How can a small helical protein grip a surface where oily side chains lie among charged ones? The site on IMP3, a U3 small nucleolar ribonucleoprotein protein from Saccharomyces cerevisiae, poses that problem: covering its hydrocarbon is favorable, but stripping water from its charges is costly. None of these minibinders has been made or assayed; all structures and outcomes are computed.

Target sequence: MVRKLKHHEQKLLKKVDFLEWKQDQGHRDTQVMRTYHIQNREDYHKYNRICGDIRRLANKLSLLPPTDPFRRKHEQLLLDKLYAMGVLTTKSKISDLENKVTVSAICRRRLPVIMHRLKMAETIQDAVKFIEQGHVRVGPNLINDPAYLVTRNMEDYVTWVDNSKIKKTLLRYRNQIDDFDFS

Starting binder: MRIKVEAMIILLYLLVLFGSPDEDFNNYLDDAYRFADELSEEDKREIVKEIKKVKKKKKRKKK

Backbone model:
């Protein structure tokens, strides 16, 4: 469940509503946090900084000659890293990064969002709960941090801890009902 | 030259911000030191100073 706003936070939001005629971009962080169920505004700011640094890196490299081996190497390293993280979903060029690298693209790599996309949970909120309760493993590691970013390679290794115990309990209950209810 | 130094430092910071595995960070850090060995002593000193700042920031991100 989304954290309830404190009193002065509610007043600040009402003030922004009065001024929204100017189409202020200040509401974007709140919208993104609501969409992806991010509880910590520091995470939004971190992702925004990542986007800015990626933009800055691309711009710095563009000042070098296109044939410079350093430029070619670092552009490819950046693209490869972003693809490996899943921020880029297709093979892309440096010119594509401004449109494709967004805070939302990074947010979609958060473990609860991945779990929801994999249909392991009905809602992102449920996935956050399962992670915090220690029910989720990524590869060999138990992950209890909903802010964990899942790489493309690790996406296939997001699993439940102790699936056999959960299955065993469900089978025991089903057997009891079938025996008595003859259904 | 300064552009290349700035680019390497930004990439090191990105590896920290993404929470990349220590292996990825250290591998690129080794590349950064190799690049620094090809620079003038003034430029080498500057990039080493910035690398130390990045390493300090990485240590402060412990749980």
């Amino acid at each position: 469940m989304v954290r309830k706003l404190k009193h002065h936070e509610q007043k600040l939001l009402k003030k922004v509503d009065f001024l929204e005629w100017k189409q202020d971009q200040g509401h974007r962080d709140t919208q993104v946090m609501r969409t992806y169920h991010i509880q910590n505004r520091e995470d939004y700011h971190k992702y925004n900084r990542i986007c800015g640094d990626i933009r800055r890196l691309a711009n710095k490299l563009s000042l070098l000659p296109p044939t410079d081996p350093f430029r070619r190497k670092h552009e490819q390293l950046l693209l490869d890293k972003l693809y490996a993280m899943g921020v880029l979903t297709t093979k892309s060029k440096i010119s594509d990064l401004e449109n494709k690298v967004t805070v939302s693209a990074i947010c979609r790599r958060r473990l609860p969002v991945i779990m929801h996309r994999l249909k392991m949970a009905e809602t992102i909120q449920d996935a956050v709960k399962f992670i915090e309760q220690g029910h989720v493993r990524v590869g060999p590691n138990l992950i209890n941090d909903p802010a964990y970013l899942v790489t493309r390679n690790m996406e296939d290794y997001v699993t439940w801890v102790d699936n056999s115990k959960i299955k065993k309990t469900l089978l025991r209950y089903r057997n009891q009902i079938d025996d008595f209810d003859f259904s | 030259m300064r552009i290349k130094v700035e680019a390497m430092i930004i990439l090191l910071y990105l590896l920290v911000l993404f929470g990349s595995p220590d292996e990825d960070f250290n591998n690129y850090l080794d590349d950064a030191y190799r690049f620094a060995d090809e620079l003038s002593e003034e430029d080498k000193r500057e990039i080493v100073k910035e690398i130390k700042k990045v390493k300090k920031k990485k240590k402060r991100k412990k749980k």

Each round mutates the current lead, the best binder so far. Mutations always belong to the binder, and the residues they touch to the target.

## Round 1

Q: Binder M1 has no steady partner, while L11, in helix 1, rests against target L57 and L77. What do M1S and L11Y do together?

A: The pair is predicted to bind more weakly and is dropped. Y11 keeps both leucines, but binder Y28 loses its hydrogen bond to target H74, which may contribute.

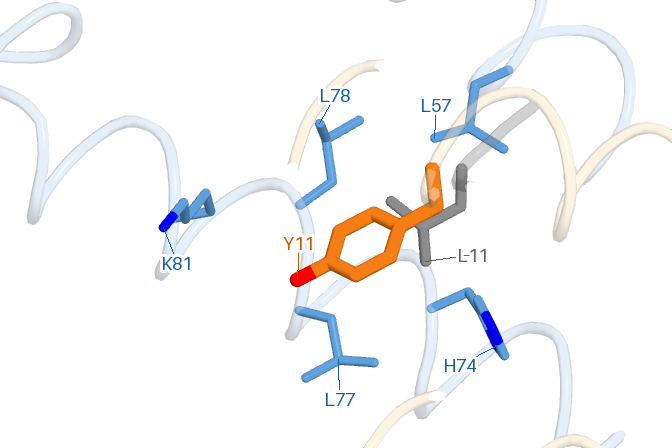
L11Y near target L57, H74 and L77, with the old side chain gray, the new one orange and target residues blue. Here and below, any dashes link polar atoms that lie close in one sampled model; only those that persist from model to model count as bonds in the text.

## Round 2

Q: What about L11Y alone, against the same two leucines?

A: It ranks higher and becomes the current lead. Its partners are unchanged, so the larger ring may simply cover them better. That implicates M1S in round 1, though position 1 has no contacts to explain it.

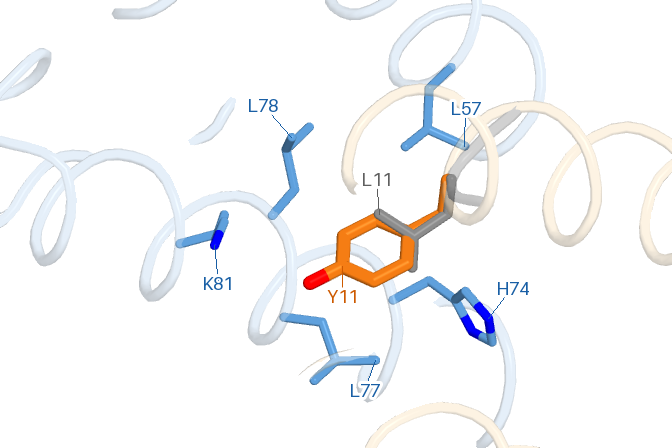
L11Y beside target L57, L77, L78 and K81.

## Round 3

Q: Early in helix 1, binder I3 touches target K60, L63 and L64, while binder K4 meets L64 and F70 and salt-bridges D68. How do I3L and K4I fare?

A: Predicted binding is far weaker, and neither is kept. The binder cannot be placed reliably, so its new contacts are unknown. Losing the lysine's charge, reshaping position 3, or both could be responsible.

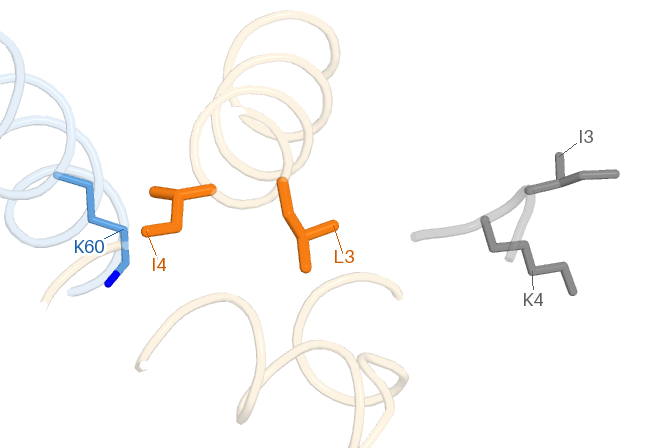
I3L and K4I near target K60, with the old binder laid onto the new pose.

## Round 4

Q: Along helix 1, binder A7 touches target F70, and binder L17 touches K46 and I50. What follows from A7M with L17I?

A: The variant comes out far behind in the prediction. M7 reaches target L57, K60, L61 and F70, while I17 adds R49 and a backbone hydrogen bond to K46. The binder shifts, losing its hold on L64 and D68, perhaps because methionine needs too much room.

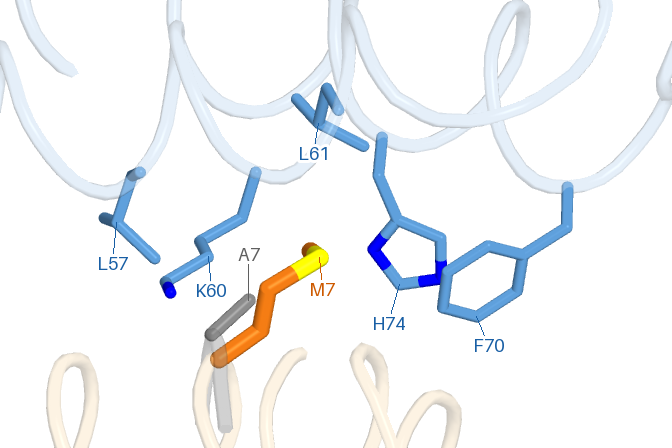
A7M among target L57, K60, L61 and F70, with the old binder overlaid on the new pose.

## Round 5

Q: Binder Y11 lies against target L57 and L77, and binder L17 against K46 and I50. What happens with Y11F and L17E?

A: Predicted binding is probably weaker, so the current lead stays. F11 retains both leucines; E17 keeps I50 and salt-bridges target R49. These contacts reveal no clear penalty, and neither mutation can be singled out.

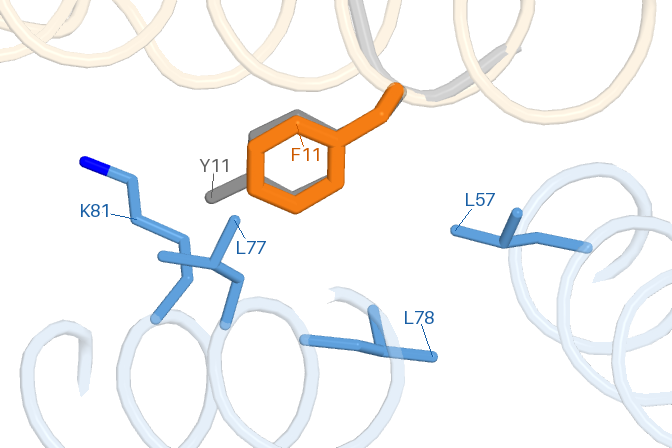
Y11F beside target L57, L77, L78 and K81.

## Round 6

Q: Binder K58 and K61, in helix 3, have no steady target partners. What is the effect of K58F and K61A?

A: This design is predicted to bind more tightly, and both mutations carry forward. Neither new residue makes a lasting contact. Removing two positive charges may ease repulsion from this basic site; in the starting model, binder K61 lies near target K46.

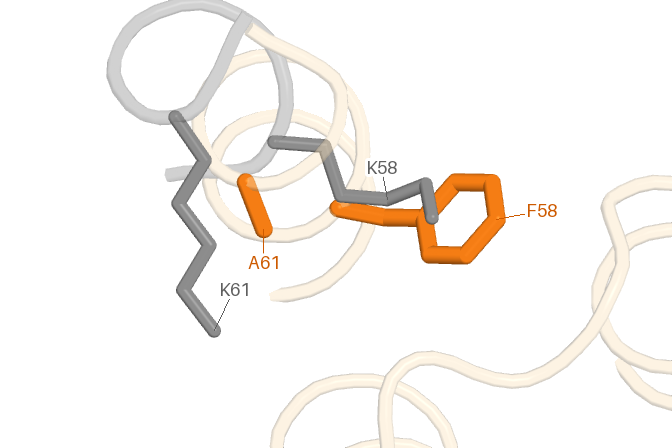
K58F and K61A, with the old binder laid onto the new pose and no target residue close enough to draw.

## Round 7

Q: Binder L14 sits against target I50, D53 and I54. From helix 2, binder Y28 touches L77 and hydrogen-bonds to H74. How do L14Y and Y28S compare?

A: The variant ranks far lower. Y14 keeps target I54 and reaches L82 but leaves I50 and D53, while S28 holds nothing. Tyrosine may be too bulky at 14, serine too short at 28, or both.

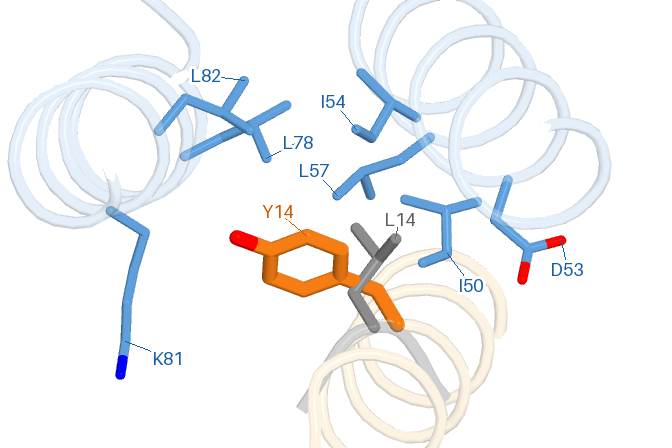
L14Y among target I50, D53, I54 and L82.

## Round 8

Q: Binder A7 now touches target K60. What does A7E do?

A: It is predicted to bind worse, so alanine stays. The binder sits differently, with E7 touching target L57 and hydrogen-bonding to H74 and the L78 backbone. As with methionine, a long side chain seems hard to fit in the original arrangement.

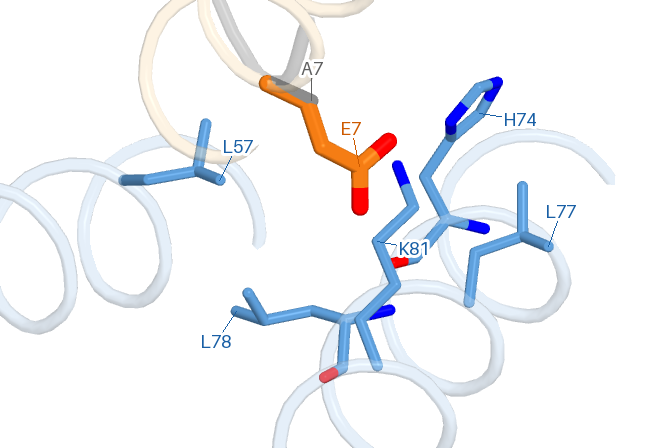
A7E near target L57, H74 and L78, with the old binder superimposed on the new pose.

## Round 9

Q: Binder M1 remains unengaged, and L17 now meets target K46, R49 and I50. What comes of M1S with L17K?

A: The pair comes out slightly ahead in the prediction and is kept. S1 has no steady partner. K17 retains target I50 and salt-bridges D53, which may offset its closeness to positively charged R49.

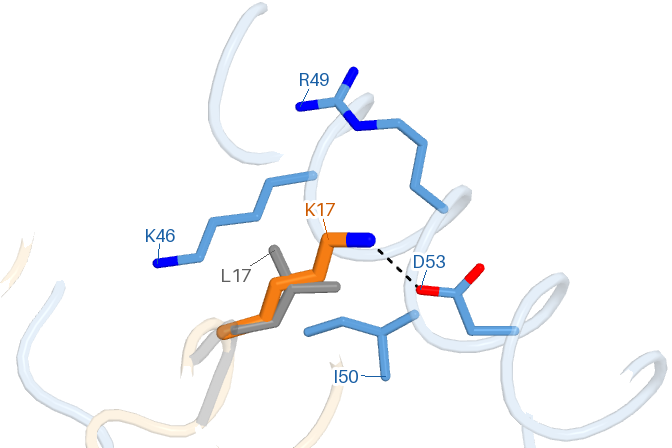
L17K among target K46, R49, I50 and D53.

## Round 10

Q: Neither binder L29, in helix 2, nor the terminal K63 steadily touches IMP3. What do L29A and K63Q change?

A: Predicted binding is about the same, and the current lead stands. Both positions remain unengaged, which plausibly explains the tie.

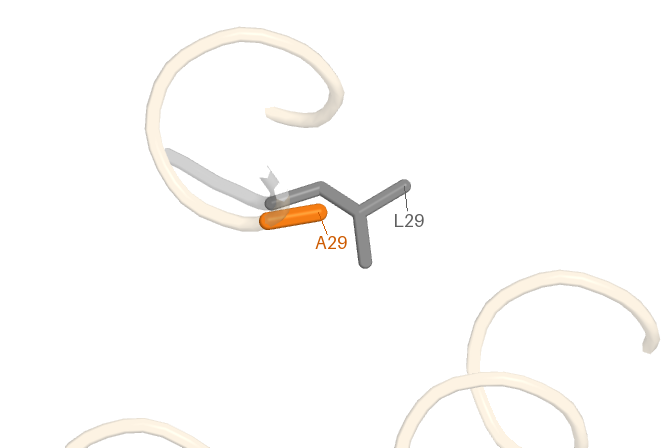
L29A, with no target residue close enough to draw.

## Round 11

Q: Binder D24, in helix 2, also lacks a steady partner. How does D24E fare alongside K63Q?

A: The design ranks slightly higher and becomes the current lead. E24 salt-bridges target K81, which loses contact with binder F18, while Q63 stays free. Glutamate's extra carbon probably supplies the reach, although D24E is not tested alone.

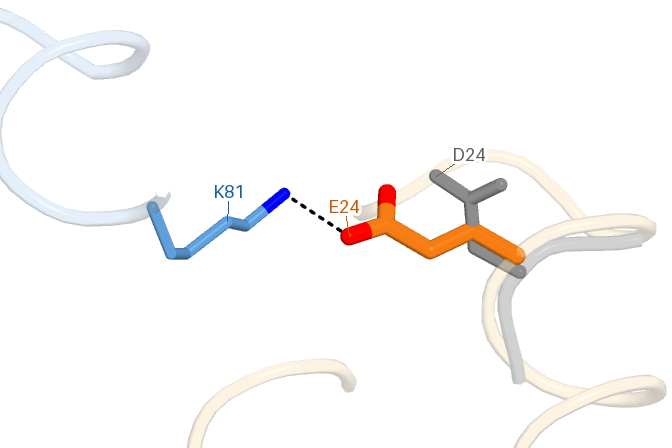
D24E beside target K81.

## Round 12

Q: Binder K17 touches target I50 and pairs with D53, whereas binder V54, in helix 3, has no steady contact. What about K17E with V54I?

A: The prediction is roughly level, and neither is adopted. E17 keeps I50 and pairs with target K46 instead; binder I54 stays free. With both charges nearby, position 17 can apparently find a partner either way.

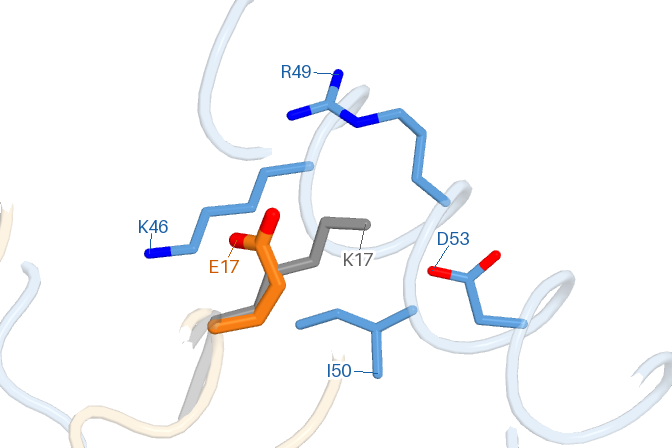
K17E among target K46, R49, I50 and D53.

## Round 13

Q: What if K17L alone removes the lysine that pairs with target D53?

A: It ranks about the same, so lysine remains. L17 rests against target K46 and I50. Losing the attraction to D53 may be balanced by losing the repulsion from R49.

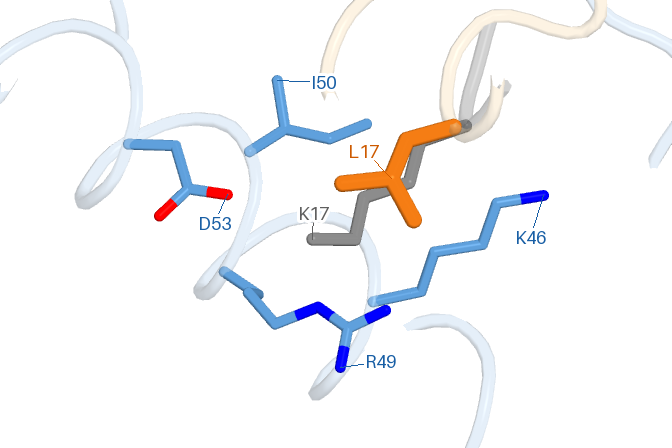
K17L beside target K46, R49, I50 and D53.

## Round 14

Q: Binder I10 contacts target D53, R56, L57 and K60, while binder Y11 now spans L57, L77, L78 and K81. How do I10L and Y11L perform?

A: Predicted binding is slightly weaker, and both are dropped. L10 keeps only target L57 and K60, and L11 only L57. Thinner coverage is the likely cost, consistent with round 2.

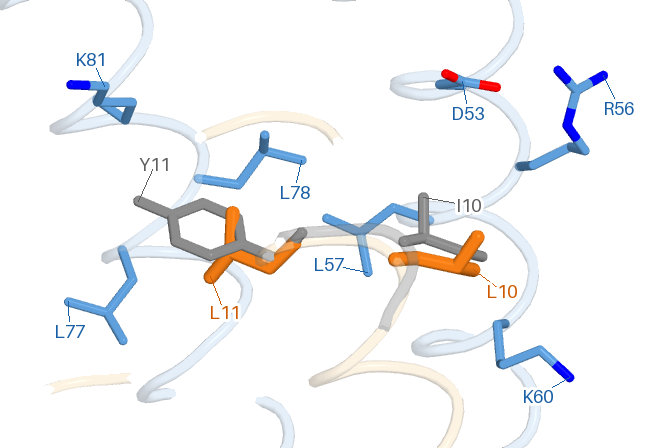
I10L and Y11L near target R56, L57, K60 and L77.

## Round 15

Q: Binder K4 touches target L64 and F70 and pairs with D68; binder E24 pairs with K81. What results from K4I and E24D?

A: The variant comes out behind in the prediction. I4 preserves the oily contacts, but both salt bridges vanish, suggesting that at least one matters.

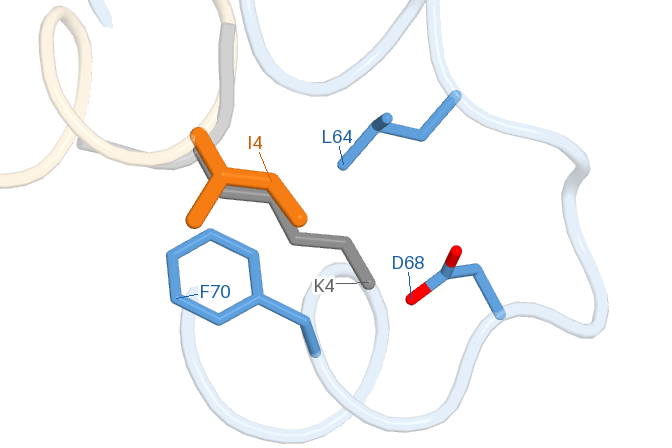
K4I beside target L64, D68 and F70.

## Round 16

Q: Binder A7 touches target K60, and binder F18, late in helix 1, meets I50, L82, M85 and V87. What do A7D and F18V do?

A: The ranking barely moves, and the current lead stays. D7 touches target K60 and F70, while V18 keeps only I50 and M85. Aspartate may be short enough to fit, but the contacts do not explain why losing the ring is tolerated.

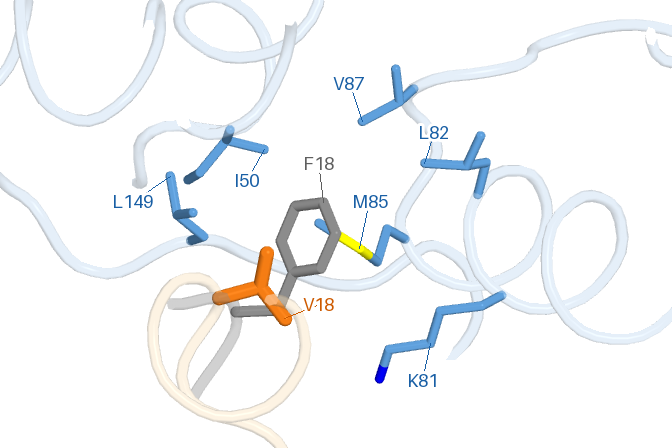
F18V among target I50, L82, M85 and V87.

## The resulting design

The best design comes from round 11 and ranks far above the start. It carries M1S, L11Y, L17K, D24E, K58F, K61A and K63Q.

Final sequence: SRIKVEAMIIYLYLLVKFGSPDEEFNNYLDDAYRFADELSEEDKREIVKEIKKVKKKFKRAKQ

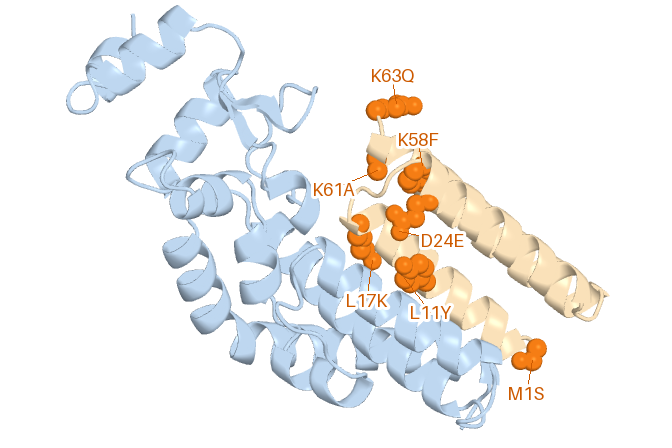
The whole final complex, with the target pale blue, the binder pale orange and side chains that differ from the start as orange spheres.

The predictions favor a binder whose first helix lays I3, I10, Y11, L14 and F18 along IMP3's oily surface, with tyrosine preferred over leucine at 11. Around that strip, they favor polar side chains that reach a partner: binder K4 to target D68, binder E24 to target K81, and binder Y28 to target H74. Position 17 accepts leucine or either charge, position 18 may tolerate a smaller hydrophobe, and helix 3 appears better with fewer lysines.

They disfavor long side chains at binder position 7. On the less certain evidence of paired mutations, they also disfavor a bulky ring at 14, a short residue at 28 and losing the charge at 4.